# A nanobody against a putative Se/S carrier domain

The target is a putative Se/S carrier protein-like domain-containing protein from Bacillota. The site spans a helix and neighboring loops and strands.

Target sequence: MINQEELYIIVFESTHHAIAGEKIFKESNYKFDVIPTPREITHSCGLSIRFHKDKLNDVKMKMAEGNILIKGIYEIQKIDKDKIIHQVG

Starting nanobody: QVQLVQSGGGLVQAGGSLRLSCAASVRLSRIIWMGWYRQAPGKQRELVADIFLGGYELYADSGKGRFTISRDNAKNTVYLQMNRLKPEDTAVYYCHAFGRGGGAGNAWGQGTQVTVSS

Co-folded model of the target and the binder:
Amino acid sequence: MINQEELYIIVFESTHHAIAGEKIFKESNYKFDVIPTPREITHSCGLSIRFHKDKLNDVKMKMAEGNILIKGIYEIQKIDKDKIIHQVG
Amino acid sequence: QVQLVQSGGGLVQAGGSLRLSCAASVRLSRIIWMGWYRQAPGKQRELVADIFLGGYELYADSGKGRFTISRDNAKNTVYLQMNRLKPEDTAVYYCHAFGRGGGAGNAWGQGTQVTVSS
């Protein structure tokens, strides 16, 4: 069975913004992980937040409301043991 | 700071169409998502539609099936095509962009009135 958990990664302009973003996720009770930014995503700070696709609209609204500066949003899709990452935003 | 210049809008009969335009002062590759919000008198500002850098589109239920967001990267412009307009669509429409890099953060257009008469 192929694991098809649909996840997004939000990548921040700086560590300061990653920490502020994490605080917002906690305060909003979103399910998330703080992860090292995947190597495939360059030119970013080393911390990212991983969350499920169904929260995208809520998350983007919270980032905008809090003026949390982000570099991009990426989709992770696992197919067998491979990982595919591409930019959503 | 990204600057947004809105055009389009105006008065239209119910059932008609309008196309809103929003031009950004930077390349659209510098914008993570861009789209439209609207605000009717006495109501909260609400999302209408967004388009993300990667092409993903989000639509609010109120305009789903009637509204289409699109972009022209050469003109740094995003469009909202609004079809089968209803009096309930009457509002001030605001372009919004959330940029990255040197243009990071929120940017808002000045707003344009859309009025749908019966």
């Amino acid at each position: 069975m192929i694991n098809q958990e649909e996840l997004y990664i939000i990548v921040f302009e700086s560590t300061h913004h990653a920490i502020a973003g994490e605080k917002i996720f906690k305060e909003s009770n979103y399910k998330f992980d703080v992860i090292p930014t995947p190597r495939e995503i360059t030119h970013s700070c080393g911390l990212s937040i991983r969350f499920h696709k169904d929260k995208l609209n809520d998350v983007k609204m919270k980032m905008a409301e809090g003026n949390i500066l982000i570099k991009g949003i990426y989709e992770i899709q696992k197919i067998d043991k491979d990982k595919i990452i591409h930019q959503v935003g | 700071q990204v600057q947004l210049v809105q055009s389009g809008g105006g008065l239209v009969q119910a059932g008609g169409s309008l196309r809103l335009s929003c031009a950004a002062s930077v390349r659209l590759s510098r914008i993570i998502w861009m789209g439209w919000y609207r605000q009717a008198p006495g109501k909260q500002r609400e999302l209408v539609a967004d388009i993300f850098l990667g092409g993903y589109e989000l639509y609010a239920d109120s305009g789903k099936g009637r509204f289409t967001i699109s972009r022209d990267n050469a003109k740094n412009t995003v469009y909202l095509q609004m079809n089968r307009l209803k009096p309930e669509d009457t509002a001030v429409y605001y372009c919004h962009a959330f940029g990255r890099g040197g243009g990071a953060g929120n940017a808002w257009g000045q707003g344009t009135q859309v009025t749908v008469s019966s």

Both the structures and the effects on binding described here are computational predictions, not measurements. Numbering is sequential along each chain. Each variant is built on, and compared with, the best so far, called the working design.

## Variant 1

Problem: What does G105P do in CDR3?

Solution: It is predicted to strengthen binding and is kept. Glycine only grazes target Asn67 and Leu69, whereas proline rests against both. Its ring may also stiffen this glycine-rich loop.

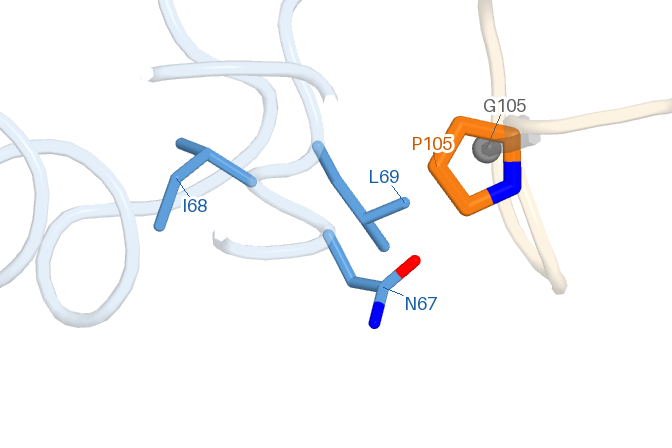
G105P beside target Asn67 and Leu69, with old side chains gray, new ones orange and target residues blue. Throughout, dashed lines are the polar contacts of just the one model drawn; some don't hold up in repeat predictions, and the text doesn't count them.

## Variant 2

Problem: How do W33E in CDR1 and G54S in CDR2 fare together?

Solution: The pair is predicted to be strongly deleterious, and no reliable pose emerges. Replacing tryptophan, which lies against target Lys60 and Ile73, with a charge may be costly, though neither change is isolated.

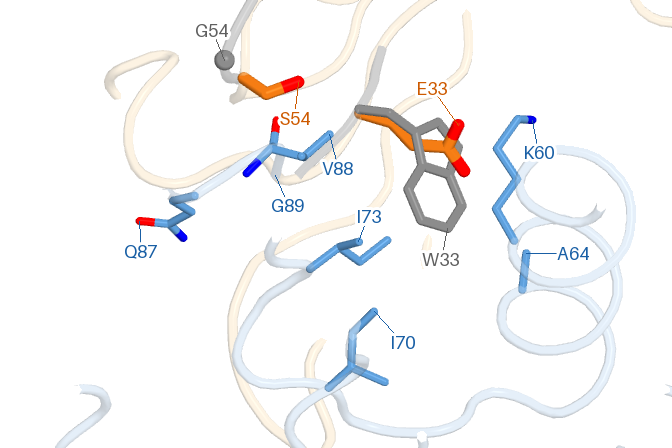
W33E and G54S laid onto the earlier pose, near target Lys60, Ile73 and Val88.

## Variant 3

Problem: What follows from P105I in CDR3?

Solution: The variant is predicted to bind worse. Isoleucine loses proline's hold on target Asn67 and Leu69, suggesting that hydrophobicity alone is insufficient.

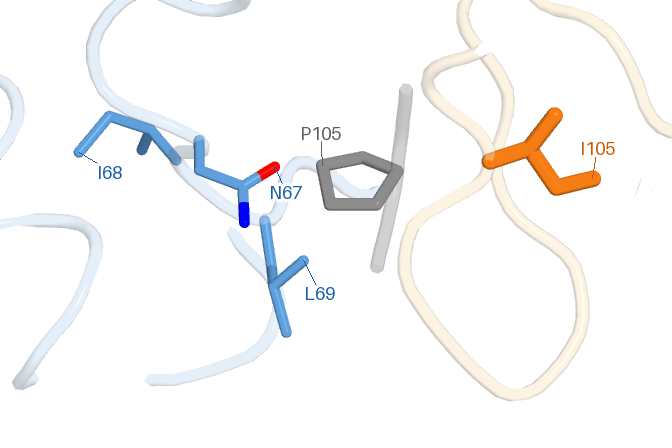
P105I with target Asn67 and Leu69.

## Variant 4

Problem: What is the effect of L53S in CDR2?

Solution: It is predicted to be beneficial and is carried forward. Leucine's backbone bond with target Val88 and packing on Gly89 fade to light contact. Meanwhile, binder Gly101 trades a hydrogen bond to target Glu13 for one with Ile70's backbone. These contacts do not clearly explain the gain.

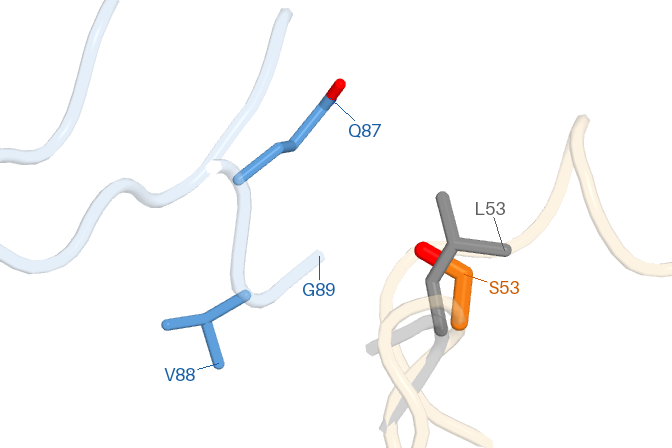
L53S beside target Val88 and Gly89.

## Variant 5

Problem: What happens with D50T and G55N in CDR2, plus R100K and N106S in CDR3?

Solution: Predicted binding is much weaker. The pose shifts, and Asp50's salt bridge with target Lys60 disappears. So do Arg100's hydrogen bonds to target Lys71 and Gly89, and Asn106's to Ala64 and Asn67. No single change can be blamed.

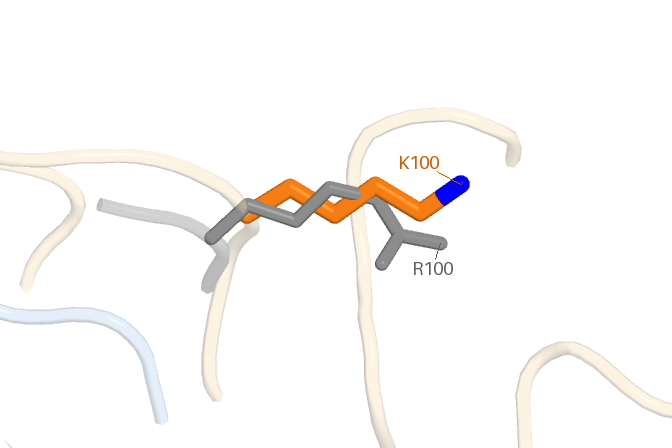
R100K with the old binder laid onto the new pose and no target residue close enough to draw.

## Variant 6

Problem: How does P105Y in CDR3 compare?

Solution: It is predicted to weaken binding. Despite its size, tyrosine finds no lasting contact where proline meets target Asn67 and Leu69.

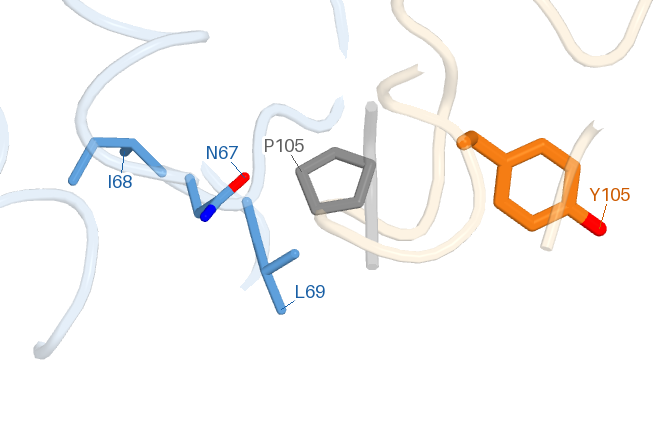
P105Y with target Asn67 and Leu69.

## Variant 7

Problem: What comes of G54S in CDR2 with G99L in CDR3?

Solution: The variant is predicted to bind better and becomes the working design. Ser54 retains glycine's backbone bond with target Val88, adding packing and a side-chain hydrogen bond there. Leu99, like glycine, only brushes target Ile70. The contacts point to serine, but its effect is not isolated.

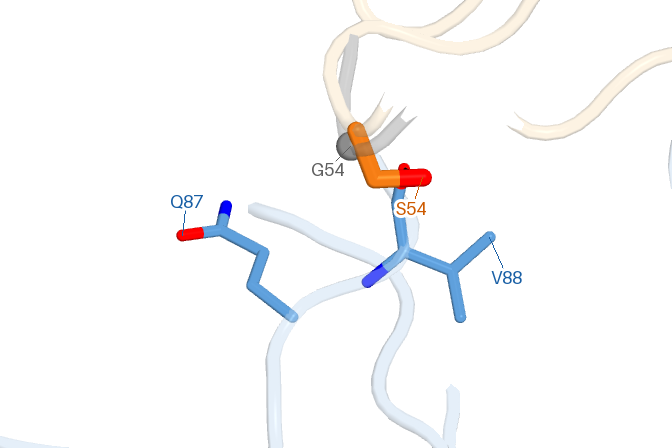
G54S beside target Gln87 and Val88.

## Variant 8

Problem: What does P105T do in CDR3?

Solution: The change is predicted to be deleterious. Threonine hydrogen-bonds to target Asn67 and still meets Leu69, so proline's advantage may lie in its backbone constraint.

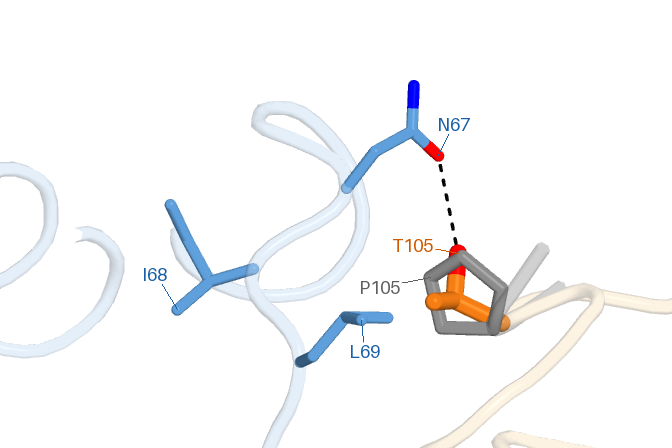
P105T with target Asn67 and Leu69.

## Variant 9

Problem: How do I32F in CDR1, L58V in CDR2, and R100F and G101L in CDR3 combine?

Solution: They are predicted to weaken binding sharply, leaving no dependable pose. Phenylalanine may crowd Ile32's place against target Ile70, Ile73 and Gly89, and cannot make Arg100's side-chain hydrogen bonds. Individual effects remain unknown.

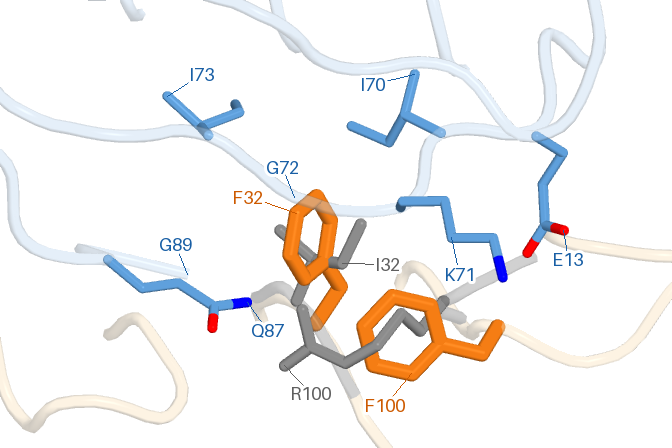
I32F and R100F near target Ile70, Lys71, Ile73 and Gly89.

## Variant 10

Problem: What results from P105R in CDR3?

Solution: This variant is predicted to bind far worse. Arginine reaches target Leu69 but not Asn67, and binder Arg100 loses its bond to target Gly89. A long, flexible side chain appears a poor substitute for the ring.

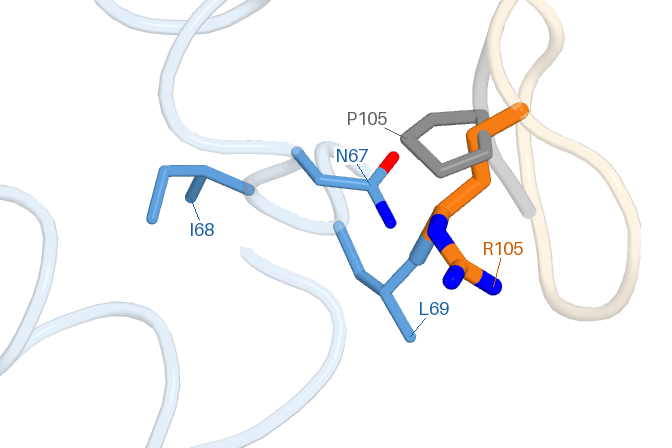
P105R with target Asn67 and Leu69.

## Variant 11

Problem: What about Y56A in CDR2 with P105T in CDR3?

Solution: The predicted loss of binding is large. Alanine gives up tyrosine's packing on target Leu56 and Val88, and Thr105 makes no steady contact. P105T alone costs less, suggesting that Y56A adds to the loss.

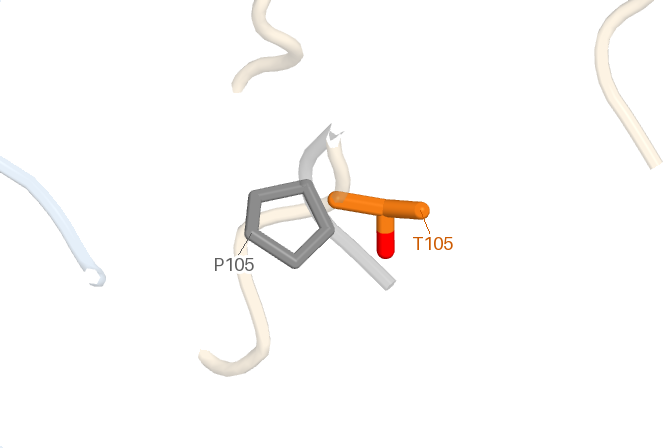
P105T with the old binder laid onto the new pose and no target residue close enough to draw.

## Variant 12

Problem: How do S54W and L58R in CDR2 fare with F98L and G103K in CDR3?

Solution: The set is predicted to be highly deleterious, with no trustworthy pose. Tryptophan may not fit beside target Val88, Arg58 may repel target Lys60, and Leu98 offers less surface to target Met63, Ala64 and Ile70. These possibilities cannot be separated.

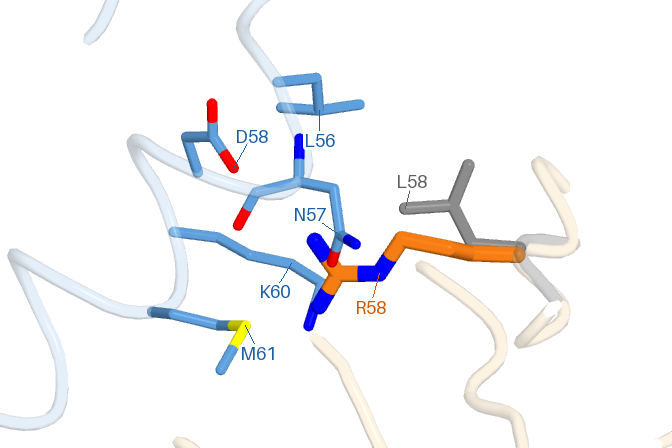
L58R laid onto the earlier pose, near target Leu56, Asn57 and Lys60.

## Variant 13

Problem: What follows from Y56K, E57P and L58N in CDR2, with G102A in CDR3?

Solution: Together they are predicted to strengthen binding, and all are kept. Lys56 exchanges tyrosine's packing for salt bridges with target Glu6 and Glu75 and a hydrogen bond to Tyr8. Asn58 replaces leucine's packing with a hydrogen bond to target Asn57. Pro57 and Ala102 make little or no contact. Charge pairing is a plausible contributor, though the credit is shared.

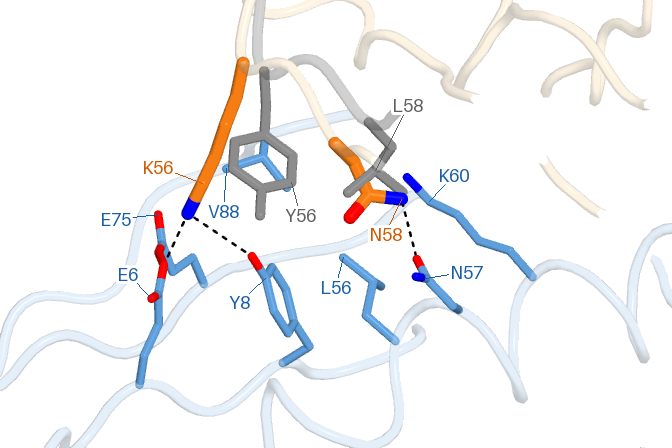
Y56K and L58N with target Glu6, Tyr8, Asn57 and Glu75.

## Variant 14

Problem: What is the effect of S54G in CDR2 with F98Y in CDR3?

Solution: The variant is predicted to bind worse. Tyr98 adds hydrogen bonds to the backbone of target Met63 and Ile68, but Gly54 forfeits serine's extra contacts with target Val88. Either change could be responsible.

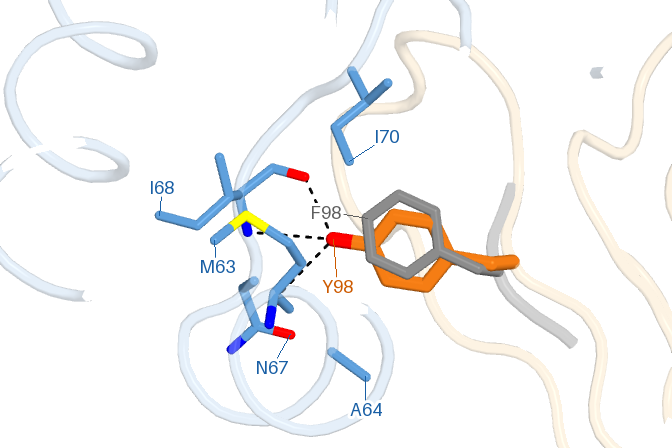
F98Y near target Met63, Ile68 and Ile70.

## Variant 15

Problem: What does F98R do in CDR3?

Solution: It is predicted to weaken binding greatly. Arginine abandons phenylalanine's packing on target Met63 and Ile70 and forms a salt bridge with Glu13. The pose shifts and binder Ile32 loses its contacts, so the bridge apparently cannot replace the nonpolar fit.

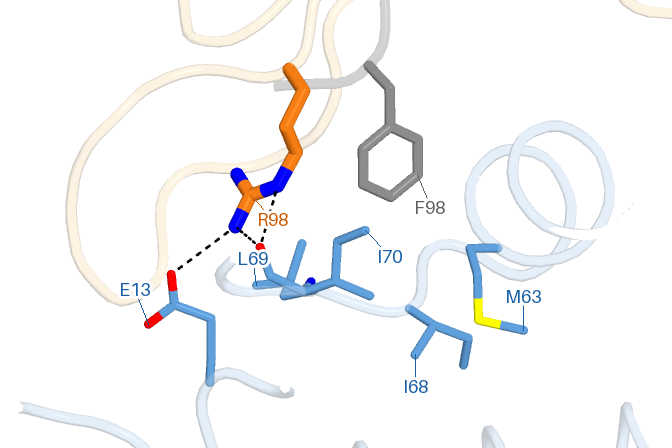
F98R near target Glu13, Met63 and Ile70.

## Variant 16

Problem: How does G101E in CDR3 compare?

Solution: It is predicted to be neutral and is not adopted. The bond with target Ile70 runs backbone to backbone, and glutamate preserves it without adding contacts.

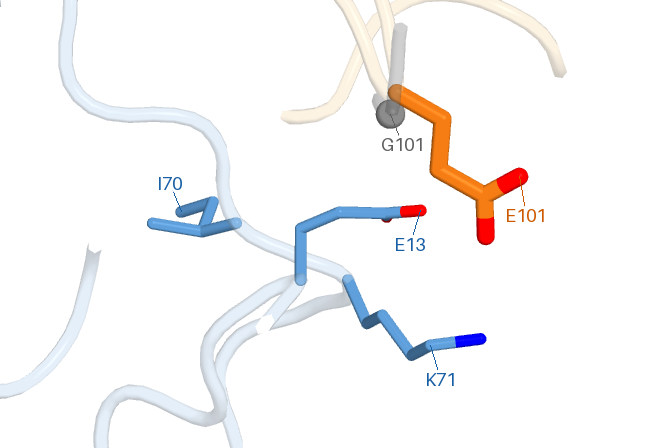
G101E near target Glu13, Ile70 and Lys71.

## Variant 17

Problem: What comes of S53D and Y59L in CDR2, plus F98M and R100E in CDR3?

Solution: The variant is predicted to bind much worse, and its pose is unresolved. Glutamate cannot donate arginine's hydrogen bond to target Lys71's backbone, and methionine lacks the ring that meets target Met63 and Ile70. The cause remains uncertain.

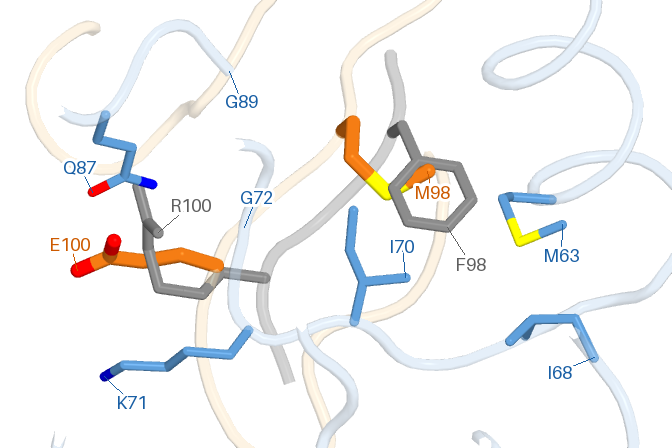
R100E and F98M near target Met63, Ile70 and Lys71.

## Variant 18

Problem: How do K56L in CDR2 and R100S in CDR3 fare?

Solution: They are predicted to be deleterious. Leucine meets target Val88 but loses lysine's bonds to Glu6, Glu75 and Tyr8. Serine only skims target Lys71, which arginine grips. Both losses may matter.

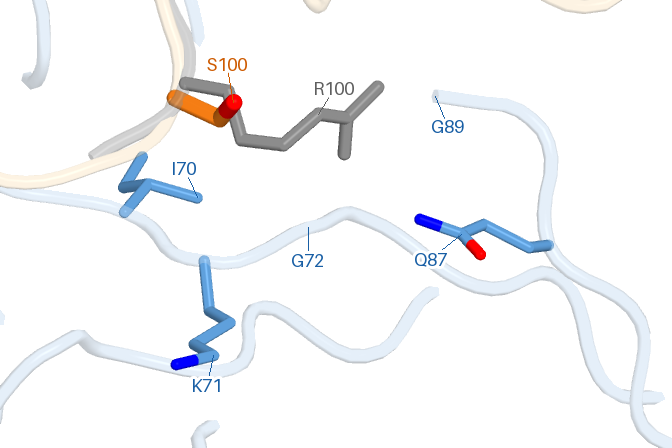
R100S near target Ile70 and Lys71.

## Variant 19

Problem: What happens with K56S in CDR2 and N106K in CDR3?

Solution: Predicted binding weakens. Serine loses both of Lys56's salt bridges. Lys106 keeps asparagine's hydrogen bond to target Ala64's backbone, but not those to Met63 and Gly66. Their separate costs are unknown.

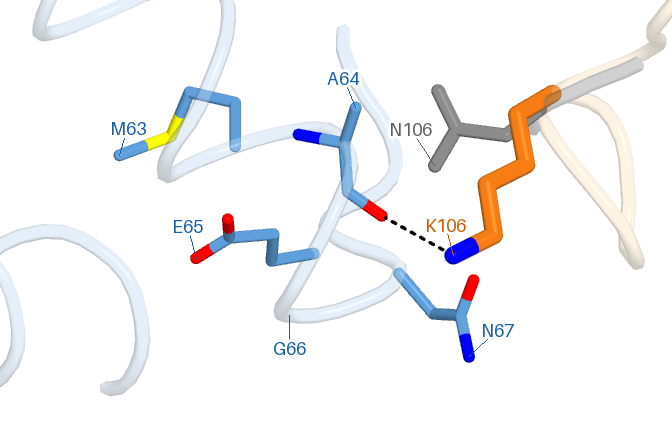
N106K near target Met63, Ala64 and Gly66.

## What this target wants

The best design is variant 13, predicted to bind far better than the start. It carries L53S, G54S, Y56K, E57P, L58N, G99L, G102A and G105P.

Final sequence: QVQLVQSGGGLVQAGGSLRLSCAASVRLSRIIWMGWYRQAPGKQRELVADIFSSGKPNYADSGKGRFTISRDNAKNTVYLQMNRLKPEDTAVYYCHAFLRGAGAPNAWGQGTQVTVSS

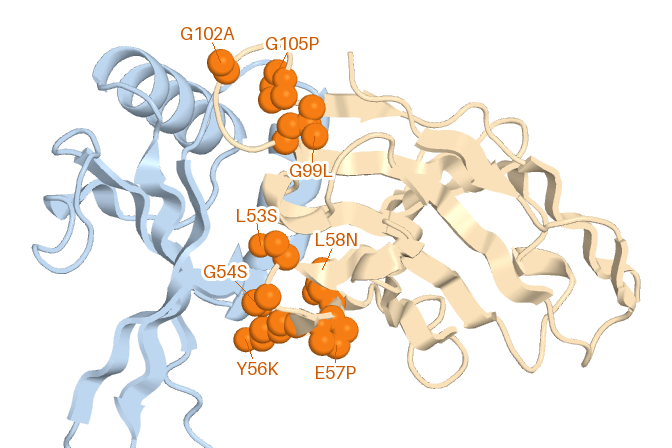
The final complex, with the target pale blue, the binder pale orange and side chains differing from the start as orange spheres.

The predictions favor a nonpolar center, with binder Ile32, Trp33, Phe52 and Phe98 covering target Met63, Ile70, Ile73 and Val88. Framework Tyr37, Leu47 and Trp108 lie along the helix.

Around this center, they favor matched polar partners: binder Asp50 for target Lys60, Lys56 for target Glu6 and Glu75, and Asn58 for target Asn57. Binder Ser54, Arg100 and Asn106 donate hydrogen bonds to the target's backbone. Support for these residues comes from modelled contacts and combined changes.

Single changes give clearer guidance. The predictions prefer proline at binder position 105 over every alternative tried and serine over leucine at 53, and they tolerate glutamate at 101. They argue against arginine at 98 and, less directly, against removing the central aromatic rings or the surrounding salt bridges.